# Nanobody variants against Hfq

The target is the RNA-binding protein Hfq from Armatimonadota.

Target sequence: MNKGQASIQDVFLNQVRKDNVPVTIYLITGVQLKGFIKGFDAFTIVLDSPGKPTQIVYKHALASVVPARPISLRPEARQPGAEETLGEAAGEGPEAERDE

Starting nanobody, numbered sequentially along the chain: EVQLLESGGGEVQPGGSLRLSCAASGFTFSPPIMSWYRQAPGKQREWVSTILLLGVALYAESVKGRFTISRDNAKNTLYLQMSSLRAEDTAVYYCAAVGRPEAVVIVSDPRYFDYWGQGTLVTVKP

Co-folded model of the target and the binder:
């Protein structure tokens, strides 16, 4: 059992949060939510937009999270025992092959 | 049967402190999203604070820096520590929990919360 090394999704979400990059979240229903990621845990993401109420999005309902601009997905520092949790997946994974 | 029961309300002087508790029972597992709401006389119920299962906390701007939400998942208890209380904090305070969420919960919209307590009155006297 890993010591809780961040998944590729967690690295991505944390980088977007730290860099305060606007995102579009696509739900599996096709609904789009725009805003800034202000926090997350294992099950949920806090999405906040100026002038709009704070939304909590369940990760199970996500299709993709698309940043408004490219971000680096490298972990901030090389961590002891770092697995292959790095993702060069900014903008990649969210738009799988369904369409778009 | 799911029940939420608030306690800890009372009268307090301006600048004072109170700690509210909400005992949750009947849940199979700890609710992922729990909130405090309040309702002043003649006003609509308004969102105060929300806490996620693992402790991420959100606050309405009017209470940020004065109120602290917390939860004890082993006891299924939600807390609200209120400090620097003001007259405008006078209200009935409600504990709320999301039952079976859709994909998204809007914390400031009470229609997303399936379970509500009966409320506990907080009065801040001049």
């Amino acid at each position: 059992m890993n010591k809780g090394q961040a998944s590729i999704q967690d690295v991505f979400l944390n980088q977007v949060r730290k860099d305060n990059v606007p995102v579009t979240i696509y739900l599996i229903t096709g609904v789009q939510l725009k805003g800034f990621i202000k926090g997350f845990d294992a099950f949920t993401i806090v999405l906040d937009s100026p002038g709009k109420p704070t939304q909590i999005v369940y990760k199970h309902a996500l299709a993709s999270v698309v940043p408004a601009r490219p971000i680096s997905l490298r972990p901030e520092a090389r961590q002891p025992g770092a697995e292959e949790t790095l993702g060069e997946a900014a903008g990649e994974g969210p738009e799988a092959e369904r369409d778009e | 049967e799911v029940q939420l029961l608030e306690s800890g309300g009372g009268e307090v002087q301006p600048g004072g402190s109170l700690r509210l508790s909400c005992a949750a029972s009947g849940f199979t597992f700890s609710p992922p999203i729990m909130s405090w709401y309040r309702q002043a006389p003649g006003k609509q119920r308004e969102w105060v604070s929300t806490i996620l299962l693992l402790g991420v906390a959100l606050y309405a701007e009017s209470v940020k820096g004065r109120f602290t939400i917390s939860r004890d998942n082993a006891k299924n208890t939600l807390y609200l520590q209120m400090s620097s209380l003001r007259a405008e904090d006078t209200a009935v305070y409600y504990c709320a929990a999301v039952g079976r969420p859709e994909a998204v919960v809007i914390v400031s919209d009470p229609r997303y919360f399936d379970y509500w307590g009966q409320g506990t009155l907080v009065t801040v006297k001049p």

All structures and binding effects described here come from computation rather than measurement.

## The CDR3 flank and the CDR2 turn

Assuming the binder acquires Ser108Leu, its complex with the target is predicted to be less stable. In the starting design, which serves as the baseline, Ser108 of CDR3 only grazes the target's Pro53. With leucine there is no reliable model of the complex, so contacts cannot explain the loss. Serine stays.

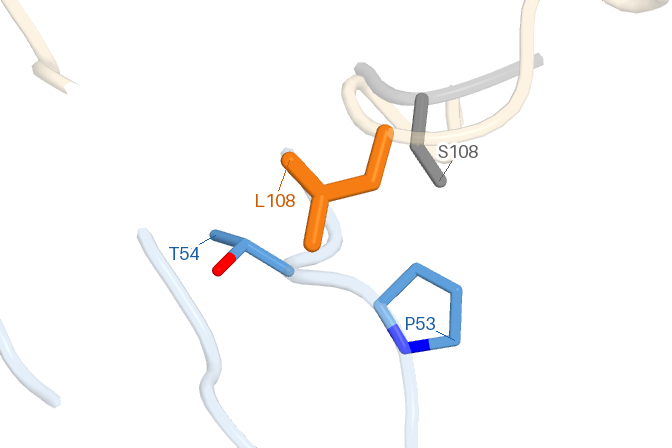
Ser108Leu is shown with the old side chain in gray, the new one in orange, and target residues Pro53 and Thr54 in blue. Dashes in these pictures mark polar contacts in a single prediction; the description keeps to bonds found in a majority of the models.

The bottom line on Leu54Gly is greatly improved predicted binding. Leu54, in CDR2, rests against the target's Asp41, whereas glycine hydrogen-bonds to that residue through its backbone. Removing a greasy side chain from beside a carboxylate plausibly lets the turn settle into a better polar contact. Although the binder's Leu58 loses its contact with target Ile56, this design becomes the baseline.

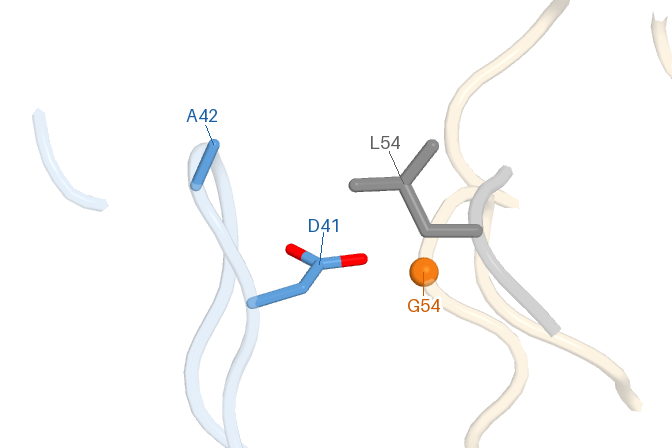
Leu54Gly is shown beside target Asp41 and Ala42.

The Gly54Met variant's engagement with the target is expected to fade. Methionine keeps the backbone hydrogen bond to target Asp41 and also lies against that residue, as leucine does. The bond alone therefore seems not to explain glycine's advantage, and the likelier reading is that a large nonpolar side chain is unwelcome here. Gly54 is kept.

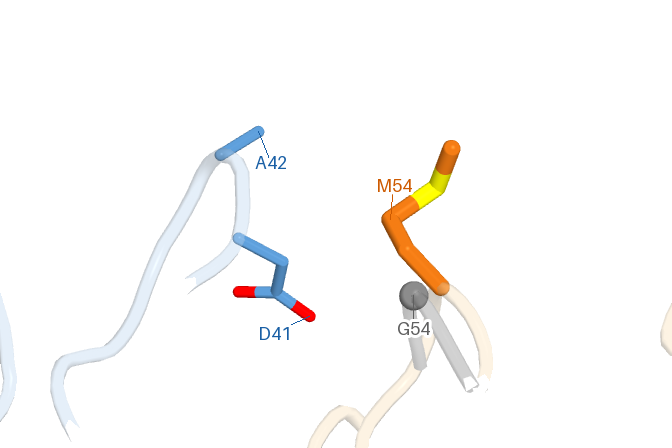
Gly54Met is shown beside target Asp41 and Ala42.

## Around the target's Tyr58, and CDR1

With Val105Ile in the binder, the modelled complex is less stable. Both residues pair their CDR3 backbone with that of target Ile56, and isoleucine adds a contact with target Tyr58. The contacts show no clear cause for the decline, but they do show that touching more of the target need not help. The baseline retains valine.

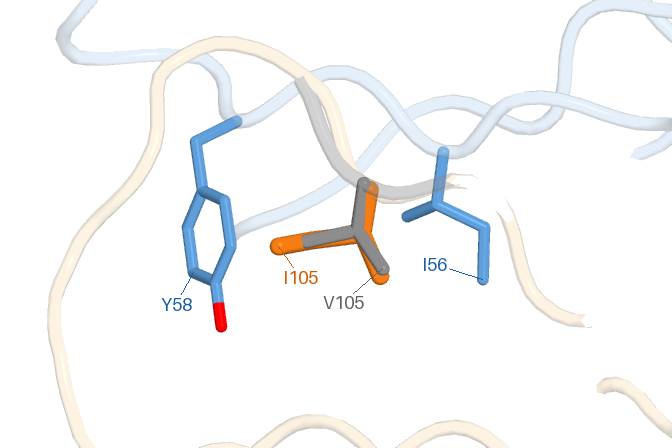
Val105Ile appears with target Ile56 and Tyr58.

For Val98Leu, the prediction is much poorer binding. Val98, near the base of CDR3, makes only glancing contact with target Tyr58, and the leucine design cannot be placed on the target with confidence. Valine may help support the shape of the loop, though the contacts do not establish this. It remains in place.

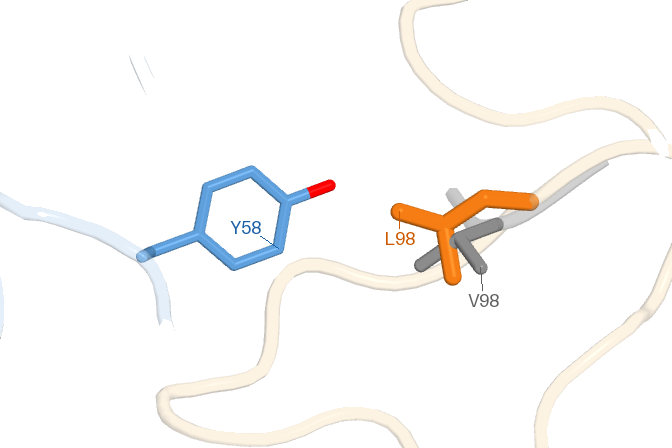
Val98Leu appears with target Tyr58.

The Pro31Ile variant's computed engagement with the target holds about steady. Neither residue at this CDR1 position makes a lasting contact with Hfq, which may be why trading a rigid ring for a branched side chain matters so little. The baseline keeps Pro31.

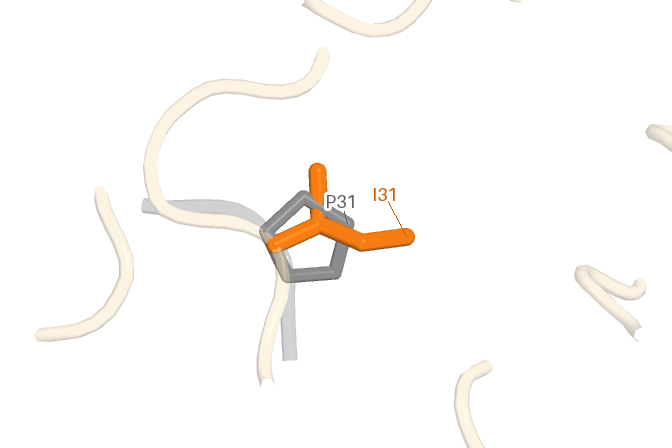
Pro31Ile is shown with no target residue close enough to be drawn.

## The CDR2 edge and the CDR3 strand

If the binder takes on Leu58Val, the complex is predicted to be more stable. Leu58 of CDR2 leans on target Val46, while the shorter valine only brushes Val46 and Thr54. Meanwhile the binder's Leu52 gains a contact with target Asp41, so trimming this side chain may allow the rest of CDR2 to sit better. Val58 joins Gly54 in the baseline.

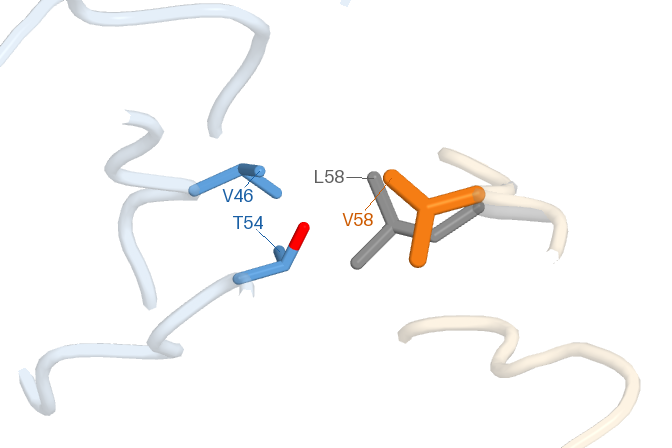
Leu58Val is shown near target Val46 and Thr54, with the old binder laid onto the new pose.

The net result of Glu102Pro is improved predicted binding. Glu102 of CDR3 hardly reaches the target's Tyr58 and His60. Proline sits against the Tyr58 ring and makes a backbone hydrogen bond to His60, perhaps because its restricted backbone holds the loop in a suitable shape. Elsewhere, binder Leu52 picks up target Phe40 and binder Ile33 lets go of Tyr58. Pro102 is carried forward in the new baseline.

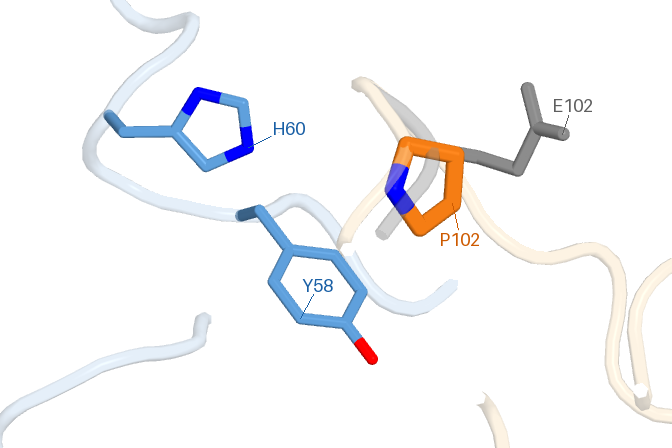
Glu102Pro is shown with target Tyr58 and His60.

Engagement by the Val104Ile variant is expected to stay much the same. Val104 of CDR3 contacts target Leu33 and Gln55, and isoleucine contacts target Val57 instead. The binder's Ile33 and Leu52 both gain contact with target Thr44, and Ile33 regains Tyr58. This looks like an exchange between comparable packing arrangements, and Val104 is retained.

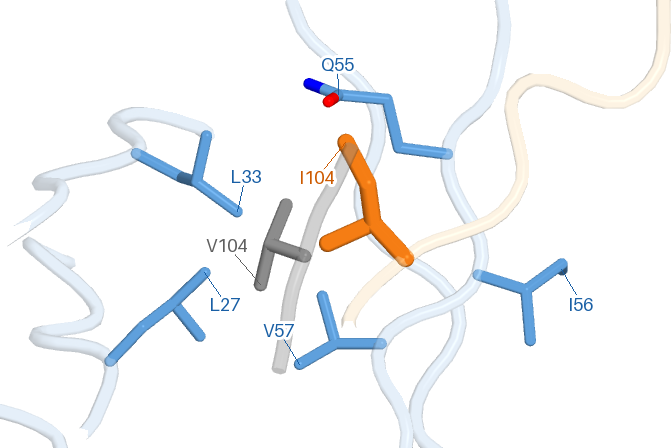
Val104Ile is shown among target Leu27, Leu33, Gln55, Ile56 and Val57.

Once the binder carries Val58Ala, the modelled complex is less stable. In the current baseline Val58 rests on target Thr54, which alanine scarcely reaches. Binder Leu52 also loses target Phe40, while binder Ile33 regains Tyr58. Since both leucine and alanine fare worse than valine, the position appears to suit an intermediate size. Val58 stays.

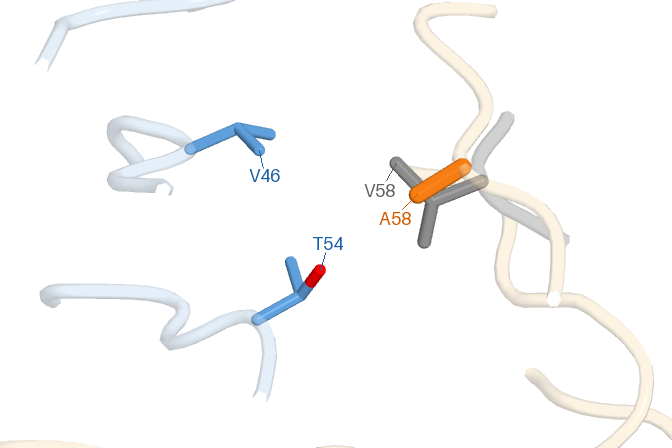
Val58Ala is shown near target Val46 and Thr54.

## Across the target's strands

Ile33Met comes down to much poorer predicted binding. This CDR1 residue contacts target Ile56 in either form, but with methionine the neighbouring CDR2 gives up interactions: Leu52 leaves target Phe40, and Leu53 loses the backbone hydrogen bond it makes to target Asp41 in the baseline. Compact, branched isoleucine may brace CDR2 in a way that long, flexible methionine cannot. Ile33 is kept.

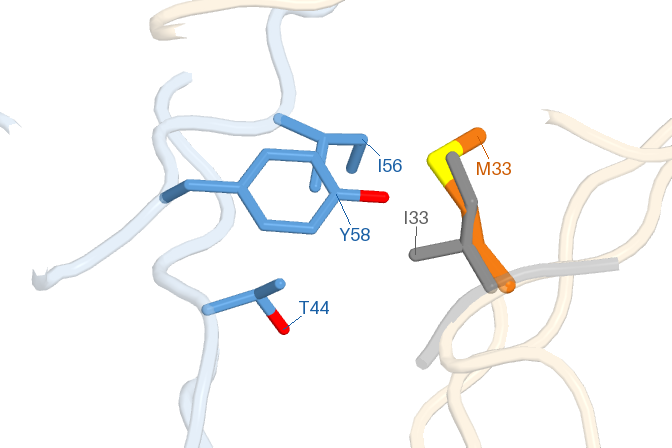
Ile33Met appears with target Thr44, Ile56 and Tyr58.

The Ala103Val variant's hold on the target is predicted to weaken. The hydrogen bond between this CDR3 backbone and that of target Tyr58 survives, and valine adds contacts with target Leu27 and Ala61. Binder Ile33 gains Tyr58, and binder Leu52 trades target Phe40 for Thr44. One interpretation is that the added bulk nudges the binder out of its best fit. The baseline keeps alanine.

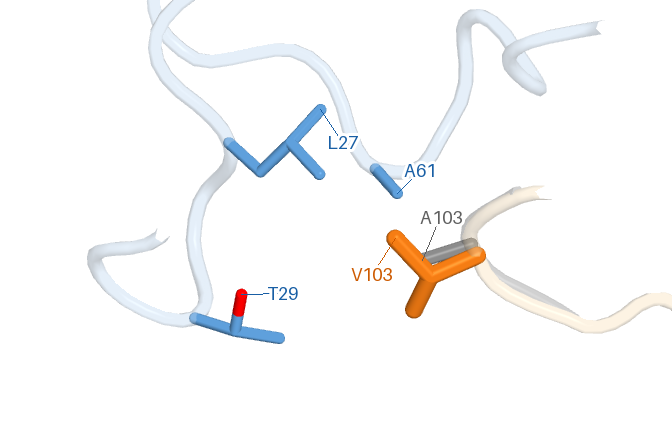
Ala103Val appears with target Leu27, Thr29 and Ala61.

Assuming the binder acquires Leu52Asn, the complex is expected to be about as stable as before. Leu52 of CDR2 nestles among target Phe40, Asp41, Val46 and Ile56. Asparagine keeps only the Asp41 packing but hydrogen-bonds to target Asp41 and Thr44. In addition, binder Ile33 gains Thr44 and Tyr58, and binder Val56 settles on target Val46. These gains seem to offset the lost hydrophobic contact without exceeding it, and Leu52 remains.

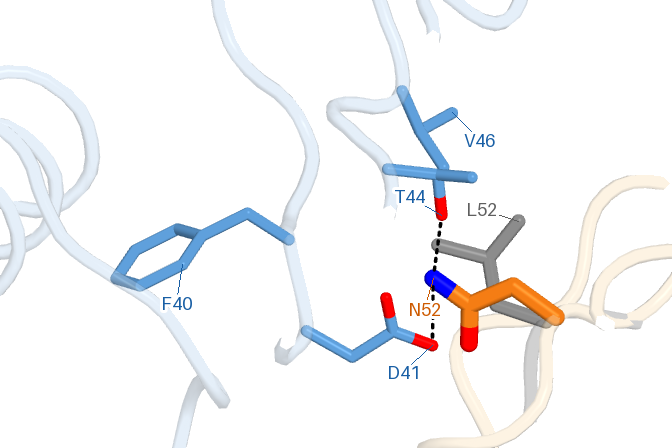
Leu52Asn is shown with target Phe40, Asp41, Thr44 and Val46, with the old binder laid onto the new pose.

The bottom line on Val105Tyr is much poorer computed binding. Tyrosine preserves the backbone pairing with target Ile56, but its side chain lies on Ile56, whereas the baseline valine now touches target Tyr58. CDR2 suffers too: Leu52 loses target Phe40, and Leu53 loses both its hydrogen bond to target Asp41 and its contact with Phe43. Together with the isoleucine result, this suggests little room for anything larger than valine, which is retained.

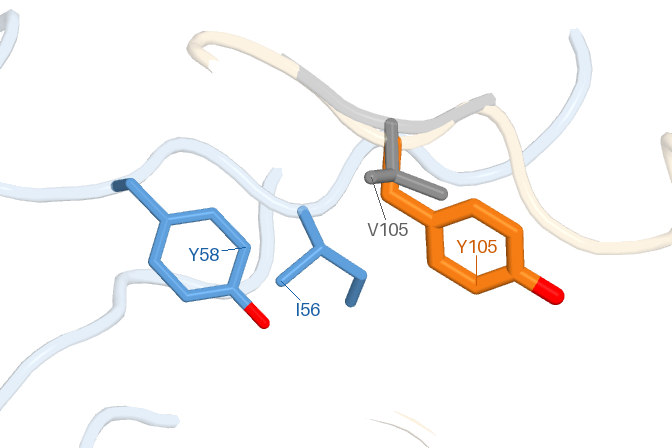
Val105Tyr appears with target Ile56 and Tyr58.

## The ends of the CDR3 strand and the CDR2 rim

The Ser108Met variant's modelled engagement with the target fades. Methionine makes real contact with target Pro53, which serine only skims. Binder Ile33 gains target Thr44 and Tyr58, and binder Leu52 loses target Phe40. These shifts offer no clear explanation, but with leucine also unfavorable, a small polar residue seems better suited than a large hydrophobic one. Ser108 stays.

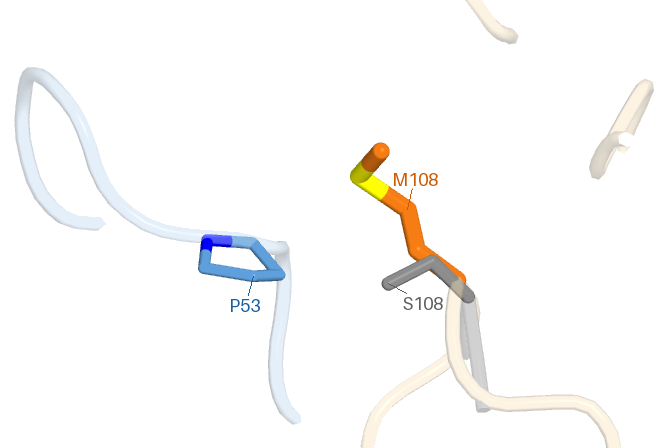
Ser108Met is shown beside target Pro53.

For Val56Thr, predicted binding is essentially unaffected. The binder's Val56, in CDR2, lightly touches target Gly39, Phe40 and Val46, and the similarly shaped threonine does the same. A hydroxyl apparently neither costs nor adds much at so loose a contact. The baseline is unchanged.

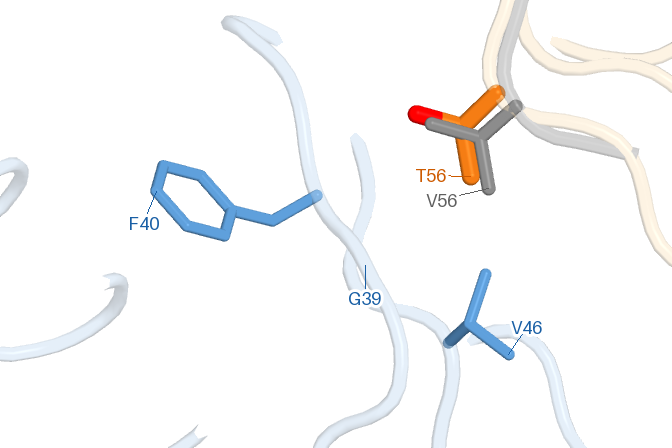
Val56Thr is shown near target Gly39, Phe40 and Val46.

With Pro102Ile in the binder, the complex is predicted to be less stable. Isoleucine retains both the contact with target Tyr58 and the backbone hydrogen bond to target His60. However, the binder's adjacent Pro101 comes off Tyr58, its Leu52 moves from target Phe40 to Thr44, and its Ile33 gains Thr44 and Tyr58. Because the direct contacts persist, proline's advantage over both glutamate and isoleucine may lie in how it shapes the loop. Pro102 is kept.

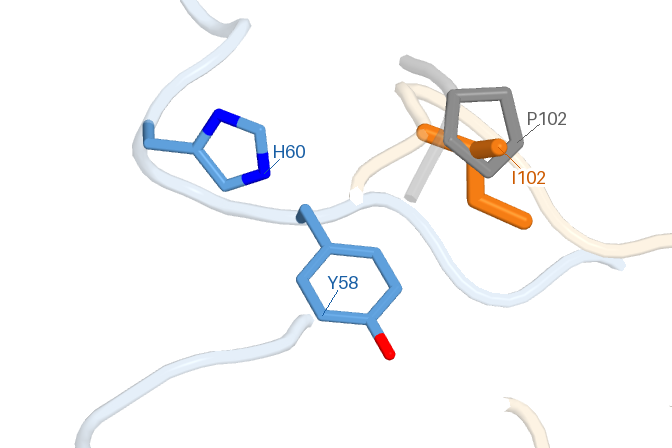
Pro102Ile is shown with target Tyr58 and His60.

The net result of Val107Tyr is much poorer predicted binding. Val107 of CDR3 pairs its backbone with that of target Thr54 and fits its side chain against target Thr54 and Ile56. The tyrosine design yields no trustworthy bound arrangement. A large ring might crowd this end of the strand pairing, though there are no modelled contacts to confirm it. Valine remains.

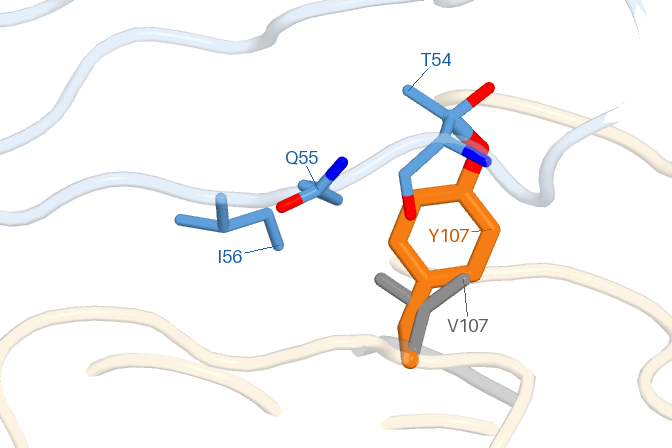
Val107Tyr is shown with target Thr54, Gln55 and Ile56.

The Val56Asn variant's engagement with the target is expected to remain about steady. In place of valine's faint contacts with target Gly39, Phe40 and Val46, asparagine forms a hydrogen bond to the Phe40 backbone. Such a bond may do little more than replace one to water, which would fit the position's tolerance of threonine. The replacement is not carried forward.

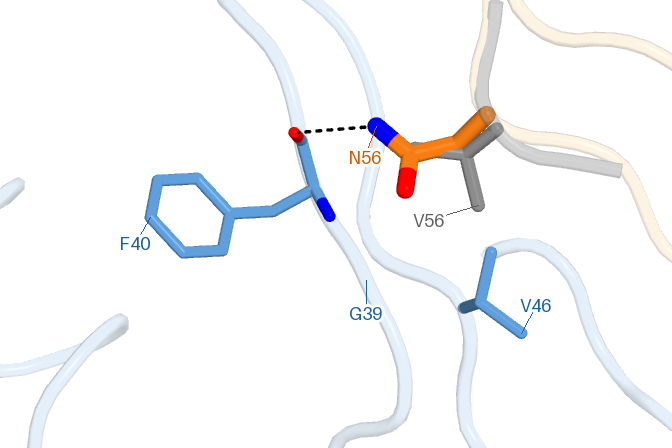
Val56Asn is shown near target Gly39, Phe40 and Val46.

## The whole interface

The best design overall carries Leu54Gly/Leu58Val/Glu102Pro. It is predicted to bind far better than the starting nanobody, and its interface is modelled with confidence.

Its sequence: EVQLLESGGGEVQPGGSLRLSCAASGFTFSPPIMSWYRQAPGKQREWVSTILLGGVAVYAESVKGRFTISRDNAKNTLYLQMSSLRAEDTAVYYCAAVGRPPAVVIVSDPRYFDYWGQGTLVTVKP

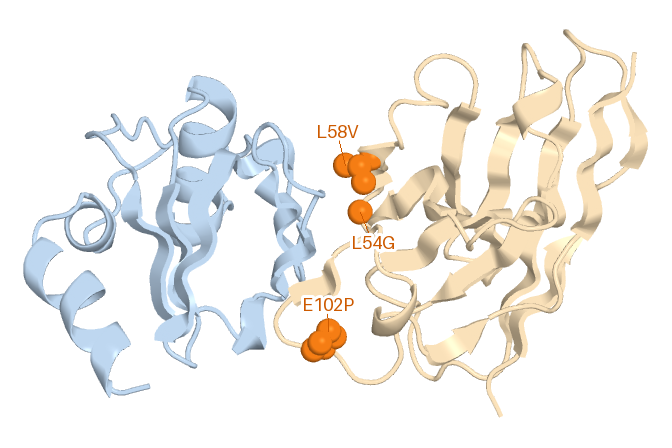
The whole final complex is shown with the target in pale blue, the binder in pale orange, and side chains that differ from the start as orange spheres.

The predictions favor a binder whose CDR3 runs alongside a strand of the target, with the backbones of Ala103, Val105 and Val107 bonded to target Tyr58, Ile56 and Thr54, respectively. These positions do best with compact side chains: alanine at 103 and valine at 105 and 107. Between them, position 104 accepts valine or isoleucine, and Ile106 covers target Pro53. Pro101 and Pro102 meet target Tyr58, with Pro102 also bonding to His60.

In CDR2, the predictions favor glycine at 54, whose backbone joins that of Leu53 in bonding to target Asp41 while the Leu53 side chain rests on target Phe43. Valine is the best size tried at binder position 58. Position 52 can use either leucine's packing or asparagine's hydrogen bonds, and binder position 56 tolerates valine, threonine or asparagine. In CDR1, Pro32 contacts target Tyr58 and isoleucine is preferred at 33 against target Ile56, while position 31 takes proline or isoleucine about equally well.

The replacements predicted to cost most are tyrosine at binder positions 105 and 107, methionine at 33 and leucine at 98. Large hydrophobic residues at 54 and 108 are also best avoided. On this surface, the models generally reward backbone hydrogen bonds and closely fitted side chains over added bulk, even when that bulk touches more of the target.